Mutating a nanobody against a bacterial Nudix hydrolase

The target is a bacterial Nudix hydrolase domain-containing protein.

Target sequence: MGRREVVTVFLRHGGKILLLRRSARVGTYRGKWAGVSGYLEGEPLAQAWAELREETGLGPGDLDSLREGPPLDVDDARARLAWRVHPFLAEVKDPARIRLDWEHAEMRWVSPGEMPSLGTVPGLEEALRRVIGP

Starting nanobody, numbered sequentially along the chain: QVQLVESGGGLVQAGASLRLSCAASGSIFSFGSSAMGWYRQAPGKQRELVAAIFSRRGRTNYADSVKGRFTISRDRAKNMVYLQMNSLKPEDTAVYYCNFERVRNGEVDESWGQGTQVTVSS

Modelled complex:
């Protein structure tokens, strides 16, 4: 698979961003924090809604806004992976309505300023910057 | 882990057809953001993508060298992926590998089959 085109949706509530981390025993970026992501299979906005519905259970009534930022390319020569990320920011009304897939994902709400102190997947900070606004 | 087993390879003459099958199983197989596909590797060459099919809407992606001749399809209920190969050419000779790939939380999980040989004689 050449350059993988994905949507990443950041969930925000109360100024904090939801980060997700898989079990340390699996994944290309084991132990790294990430956003909600999935393959792009059509238009980016439609895919962002599909990711929100399937990964978090959230629908249009659960958000104050959903904003698309400019796409970015992320090349990771060490992992031999290349990405094109379409970033989105979802302002969540009630975080208690979020339902995550129960594959032992760890979640953490963090301030954007905390992200440099965390181990995140490549390009996650820049992707957030593209949607977090002025 | 997803386990993949290919079948359907063989020796055929140029212009013939073959259908490859890939059976998938495993405890982490997901409906979400995943793709299944076929790669091939000829002697002395790097492994290359042949075709992929994405999980949600069934979007397909084909190598230019096989467009119009090969068709990828999937039976989600049976966890099967198929590659219909028509108008085979000697250049299609390779070991064909089934691949499963899932993107979750910004990560890629991959599984590979053992491969099935396809040989196209002139």
């Amino acid at each position: 698979m050449g350059r993988r085109e994905v949507v990443t949706v950041f969930l925000r509530h109360g100024g904090k961003i939801l980060l997700l981390r898989r079990s340390a025993r699996v994944g290309t970026y084991r132990g790294k924090w990430a956003g909600v992501s999935g393959y792009l299979e059509g238009e980016p906005l439609a895919q962002a809604w599909a990711e929100l519905r399937e990964e978090t259970g959230l629908g249009p009534g659960d958000l104050d806004s959903l904003r698309e930022g400019p796409p970015l390319d992320v090349d990771d020569a060490r992992a031999r992976l290349a990405w094109r990320v379409h970033p989105f920011l979802a302002e969540v009304k009630d975080p208690a309505r979020i339902r995550l897939d129960w594959e032992h994902a760890e979640m953490r709400w963090v301030s954007p300023g905390e992200m440099p102190s965390l181990g995140t997947v490549p390009g996650l900070e820049e992707a957030l910057r593209r949607v977090i606004g002025p | 882990q997803v386990q993949l087993v290919e079948s359907g390879g063989g020796l055929v003459q140029a212009g013939a057809s073959l259908r490859l099958s890939c059976a998938a199983s495993g405890s982490i197989f997901s409906f979400g953001s995943s793709a299944m596909g076929w790669y091939r590797q000829a002697p002395g060459k790097q492994r290359e993508l042949v075709a992929a099919i994405f999980s949600r809407r069934g979007r397909t992606n084909y190598a230019d060298s096989v467009k119009g001749r090969f068709t990828i399809s999937r039976d989600r209920a049976k966890n099967m992926v198929y590659l219909q190969m028509n108008s085979l050419k000697p250049e299609d000779t390779a070991v064909y590998y089934c691949n499963f790939e899932r993107v979750r939380n910004g990560e890629v999980d991959e599984s590979w089959g053992q491969g099935t040989q396809v040989t196209v004689s002139s």

All structures and effects here come from comparing computed predictions, and none is measured.

Q: What do the binder mutations S55->L + V108->F do to the starting design?

A: Computed binding goes up sharply, and both carry forward. In CDR3, V108 touched target W83 and hydrogen-bonded to target T28. F108 keeps both and spreads across target R4, Y29 and L81, suggesting that this largely hydrophobic patch suits a broad ring. In CDR2, S55 grazed target E41, while L55 finds no lasting partner. The ring is the likelier cause, though it is not tested alone.

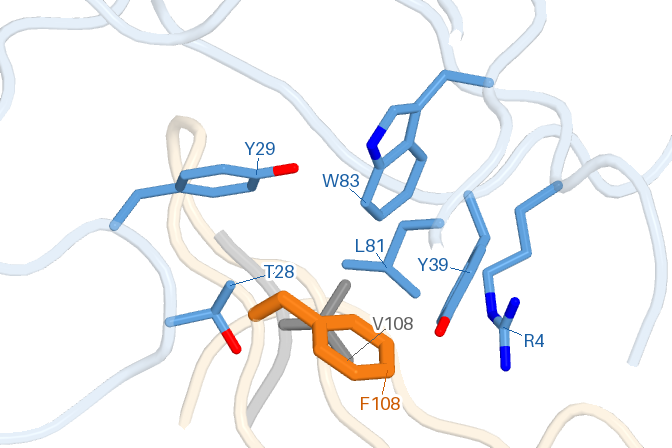
V108->F near target R4, T28, L81 and W83, with the old side chain gray, the new one orange and target residues blue. Throughout, dashed lines are the polar contacts of just the one model drawn; the text follows the consensus of the predictions, so the two can differ.

Q: How does A35->I + N105->Q fare?

A: It ranks far lower and is dropped. I35 in CDR1 rests against target Y39, which alanine only brushed. Q105 in CDR3 leaves asparagine's place by target L20 and W102 for T8, V85 and L124. The pose shifts, and binder E101 loses its hydrogen bond to target Y39, so the rearrangement may cost more than the new contacts repay.

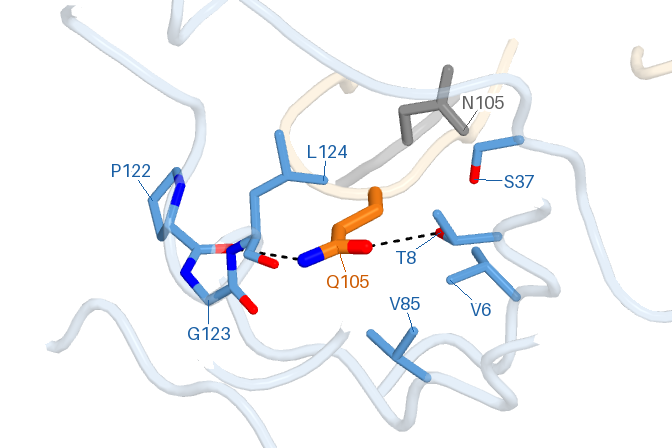
N105->Q near target T8, V85 and L124, with the old binder laid onto the new pose.

Q: What about F54->Y + E107->L?

A: The candidate ranks higher and becomes the best design so far. Y54 in CDR2 keeps phenylalanine's contacts with target Y39 and E41 and adds M1. L107 in CDR3 gives up glutamate's hydrogen bonds to the backbone of target T28, Y29 and R30, but lies against R22, G27 and R30. Nonpolar contact may serve well enough there, though either mutation could be responsible.

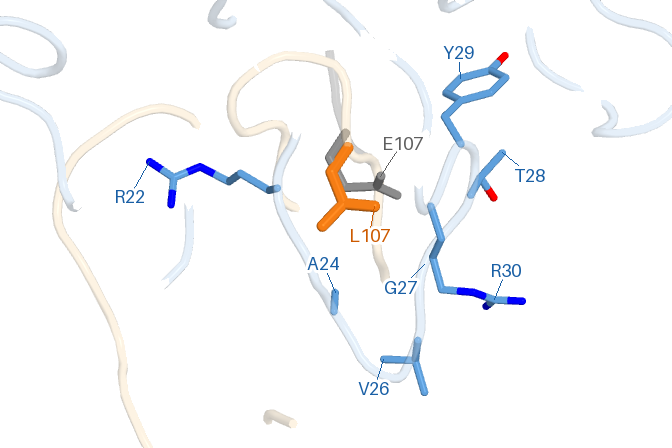
E107->L beside target R22, G27 and R30.

Q: Where does Y54->L + R59->T + V103->G + R104->K lead?

A: Computed binding drops steeply, and no reliable pose emerges. Binder Y54 and V103 both touched target Y39, while binder R59 hydrogen-bonded to the target's L40 backbone. Shrinking all three plausibly strips away too much contact. Lysine at 104 retains the positive charge that sat near target R22.

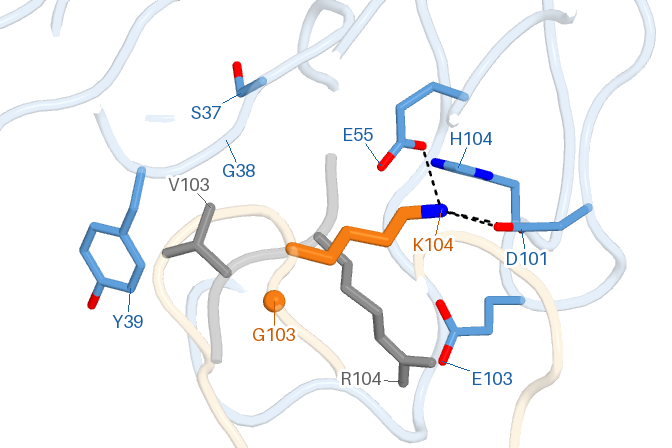
R104->K and V103->G with target S37, G38, Y39 and E103.

Q: What happens with S33->L + F108->R?

A: This pair ranks much lower, and the model cannot place it with confidence. Leucine lacks the hydroxyl that lets S33 in CDR1 hydrogen-bond to the target's Y39 backbone. Arginine at 108 would bring positive charge to the patch beside target R4. Either could be disruptive.

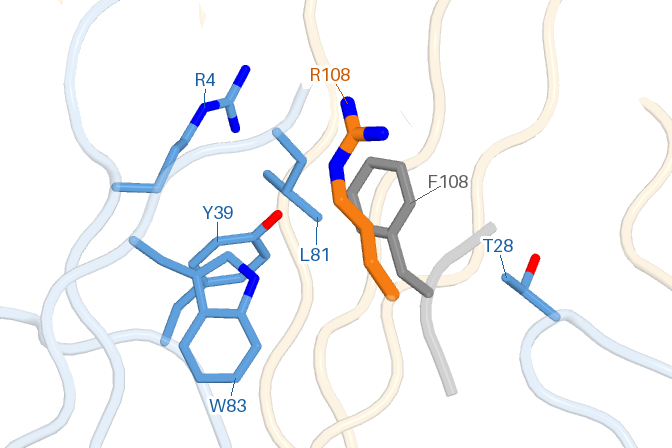
F108->R with target R4, T28, L81 and W83.

Q: How about S33->E + L55->W + R56->Q + G58->R?

A: Computed binding goes down a long way. Binder R56 formed salt bridges with target E51 and E54, which neutral glutamine cannot replace. E33 loses serine's bond to target Y39 and sits near target E51, E54 and E55, where repulsion is likely. Binder W55 and R58 make no consistent contact to compensate.

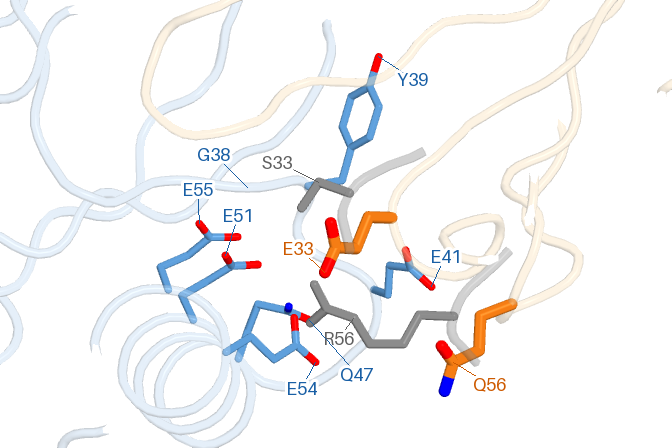
S33->E and R56->Q near target E41, E51, E54 and E55.

Q: What does L107->K + F108->V do?

A: It ranks far below the best design so far. K107 leaves leucine's site by target R22, G27 and R30 for K32 and V121, perhaps because the arginines repel it. V108 still reaches target R4, L81 and W83, but offers less surface than a ring.

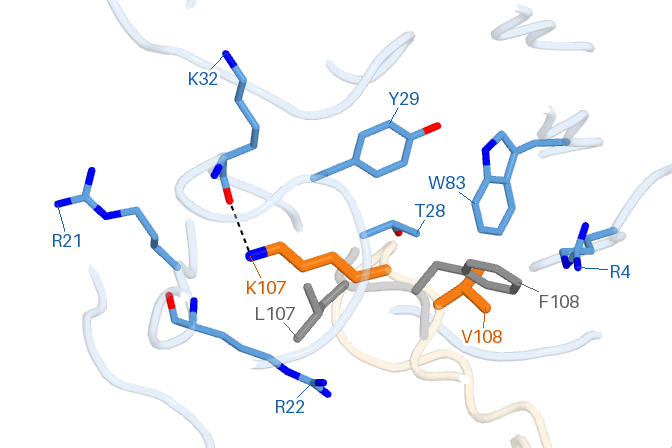
F108->V and L107->K with target R4, R22, K32 and W83.

Q: And S33->I + F108->D?

A: Computed binding falls heavily, leaving no trustworthy pose. Isoleucine removes the hydroxyl at binder position 33, and aspartate replaces the ring that lay against target L81 and W83. Although target R4 is nearby, a small charged group probably fits that greasy surface poorly.

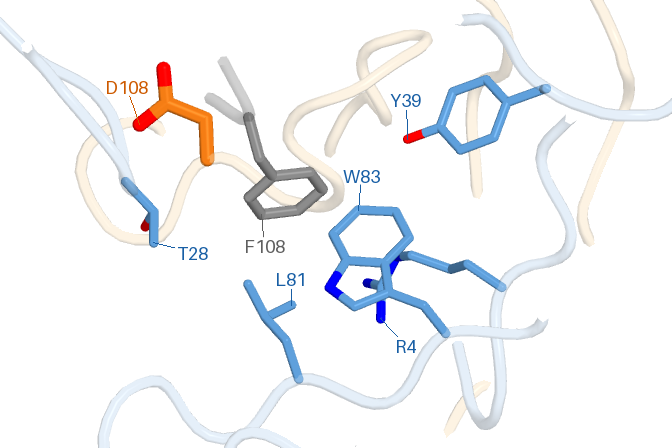
F108->D with target R4, L81 and W83, the variant laid onto the earlier design's pose.

Q: What comes of R59->K + N105->L?

A: The ranking holds about level, and neither mutation is kept. K59 reproduces arginine's contact with target E41 and its hydrogen bond to the L40 backbone. L105 only skims target L20 and its surroundings, where asparagine made firmer contact, so the added hydrophobicity seems to go unused.

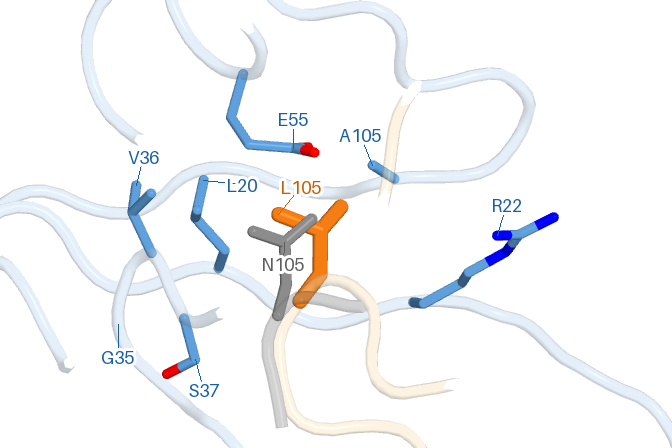
N105->L near target L20, G35 and E55.

Q: How does Y54->N + R56->D + G106->D + F108->Y fare?

A: It ranks much lower, with its placement uncertain. N54 removes a ring from beside target Y39, and D56 would face target E51 and E54 with a like charge. D106 adds bulk where glycine's backbone bonded to target S37, while Y108 adds a hydroxyl to the ring by target W83. The blame cannot be divided.

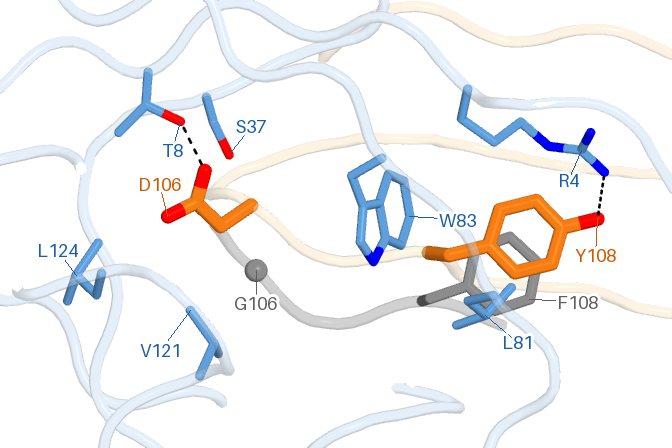
F108->Y and G106->D with target R4, S37, L81 and W83.

Q: What follows from S34->R + L55->V + R56->W + N105->P?

A: Computed binding goes down sharply, and no dependable complex is predicted. Tryptophan cannot form binder R56's salt bridges, R34 adds bulk where serine just reached target Y39, and proline may distort CDR3 near target L20. Binder L55 had no regular contact to lose.

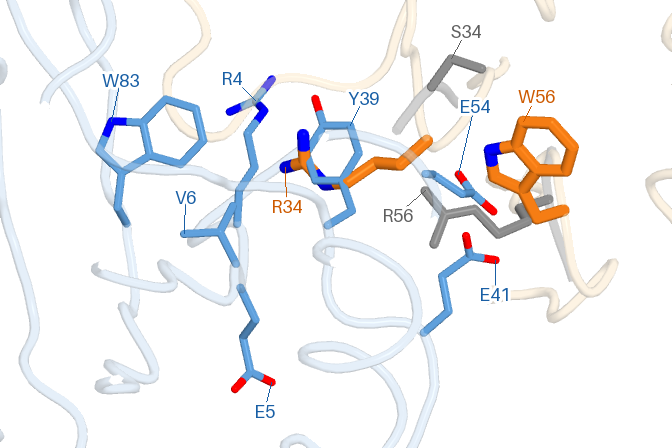
S34->R and R56->W with target Y39, E41 and E54, the variant laid onto the earlier design's pose.

Q: What about L55->K + R59->Y?

A: Computed binding is essentially unchanged, so the best design so far stays. Y59 gives up arginine's hydrogen bond to target L40 but lies along E41 and G42. K55 makes only glancing contact with target E41. Both binder positions appear tolerant.

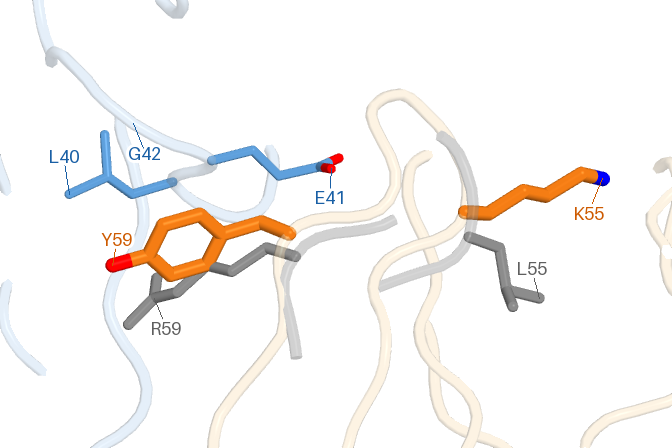
R59->Y and L55->K beside target L40, E41 and G42.

Q: What does N105->Q + F108->L do?

A: The candidate ranks far lower. Q105 keeps target L20 and adds W102. L108 holds the backbone bond to target T28 and the contact with L81, but loses R4 and W83. This suggests that hydrophobicity alone cannot replace phenylalanine's reach.

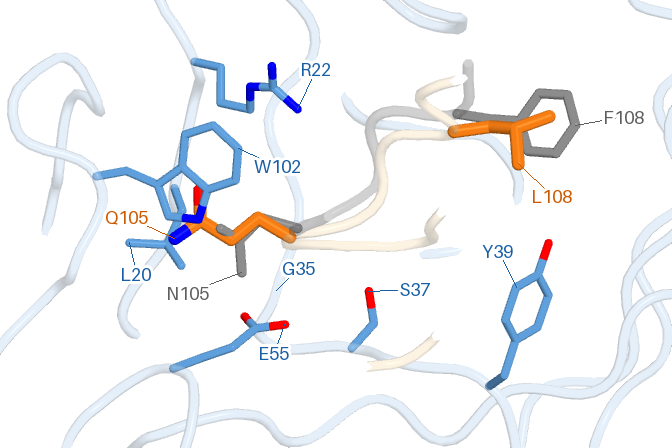
N105->Q and F108->L with target L20, R22, Y39 and W102.

Q: How does Y54->R + F108->Y compare?

A: Computed binding goes down substantially. Y108 keeps phenylalanine's contacts and adds a hydrogen bond to target R4, so its contacts do not explain the fall. R54 stays by target Y39 and E41 but loses M1 and bonds to the L40 backbone, while binder R59 loses its own bond there. Binder framework Y39 also lets go of target M1. The disturbance around position 54 may be the cost.

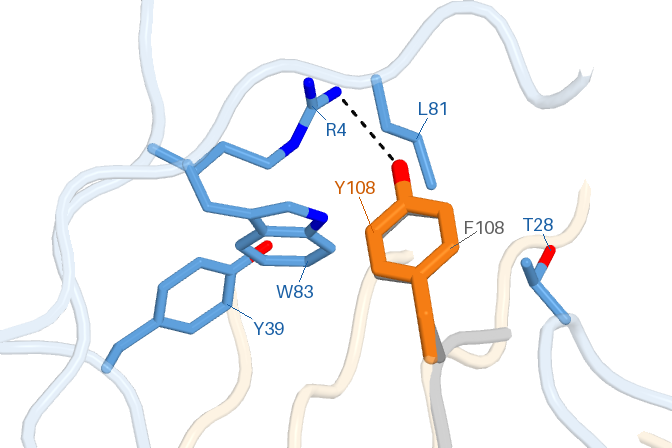
F108->Y with target R4, T28, L81 and W83.

Q: What happens with Y54->W + L107->F?

A: It ranks lower. W54 touches the same target residues as tyrosine. F107 keeps target R22 but trades G27 and R30 for R21, A34 and W102, and binder L49 loses target M1. The bigger rings may unsettle the fit.

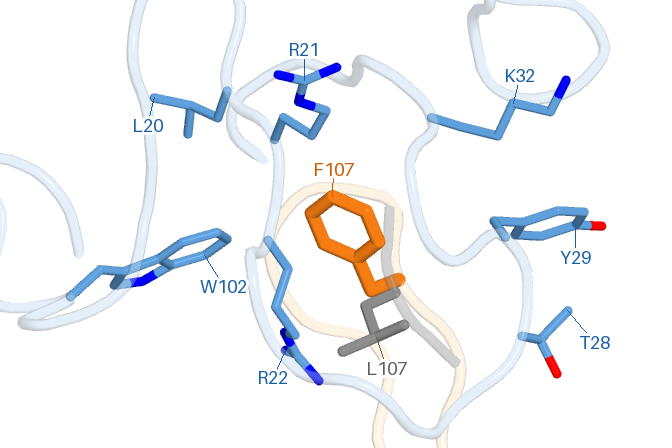
L107->F near target R21, R22 and W102.

Q: And N105->D + F108->V?

A: Computed binding goes down. D105 gains a salt bridge with target R22 but also approaches the like-charged E55. V108 keeps target W83 while losing R4 and L81, which again points to the value of the ring.

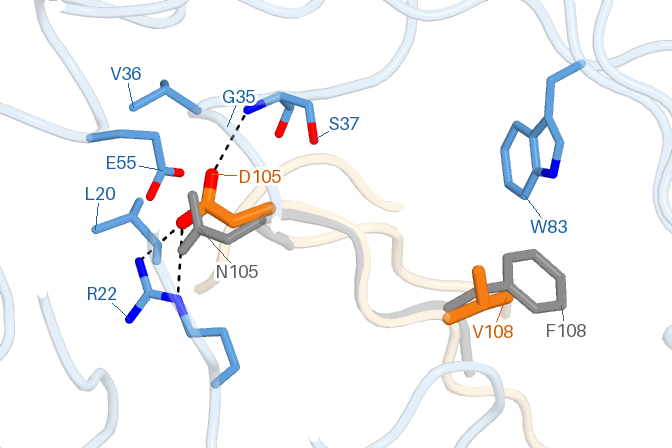
N105->D and F108->V with target R22, S37, E55 and W83.

Q: Where does A35->I + R59->K + N105->Q + D109->E lead?

A: It ranks higher, and all four are kept. I35 settles against target Y39, and Q105 retains target L20 while hydrogen-bonding to R22. K59 keeps target E41 but not the L40 bond. In CDR3, D109 grazed target G27, and E109 has no lasting contact. A35->I + N105->Q ranked far lower earlier, when the pose shifted, so their effect seems to depend on the surrounding mutations.

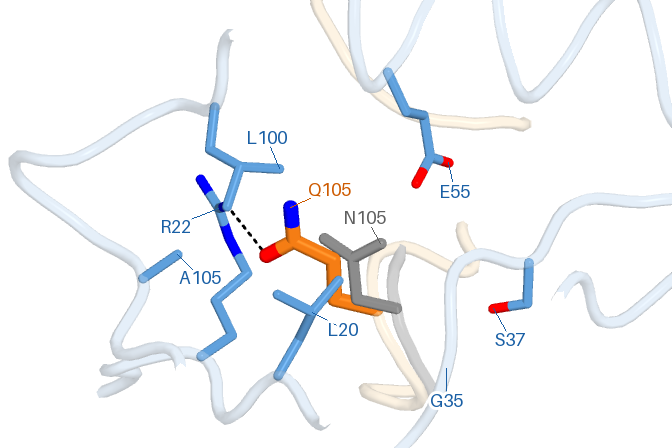
N105->Q near target L20, R22 and S37.

This candidate is the best overall, ranking far above the start with a confidently predicted interface. It carries A35->I + F54->Y + S55->L + R59->K + N105->Q + V108->F + E107->L + D109->E.

Final sequence: QVQLVESGGGLVQAGASLRLSCAASGSIFSFGSSIMGWYRQAPGKQRELVAAIYLRRGKTNYADSVKGRFTISRDRAKNMVYLQMNSLKPEDTAVYYCNFERVRQGLFEESWGQGTQVTVSS

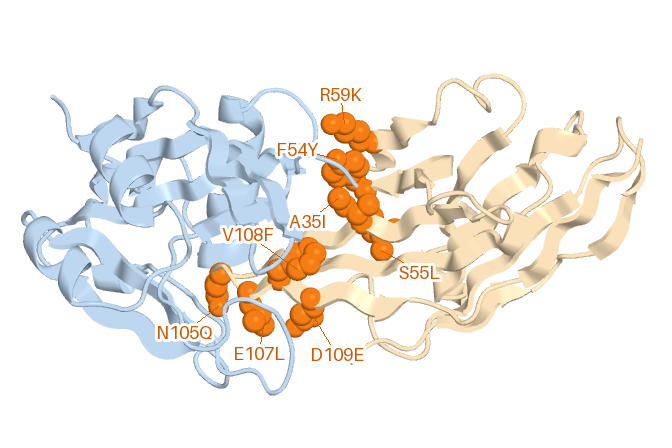
The final complex, with the target pale blue, the binder pale orange and side chains that differ from the start as orange spheres.

What does this target want? The predictions most consistently favor phenylalanine at binder position 108, covering target R4, T28, L81 and W83. Every candidate that replaces it ranks lower, though always alongside other mutations. Next to it, they favor leucine at 107, with glycine retained at 106 for the backbone bond to target S37 and glutamine at 105 reaching target R22.

Around target Y39, the favored binder has a small hydrogen-bonding serine at 33, tyrosine at 54, and nonpolar I35 and V103, while its E101 bonds to that tyrosine and pairs with target R4. The target's acidic E41, E51 and E54 are met by binder arginines at 56 and 57. Binder positions 55 and 59 appear to allow more variety.

The predictions argue against smaller or charged side chains at binder position 108, bulk at 33, loss of the positive charge at 56, and acidic residues facing the target's glutamates.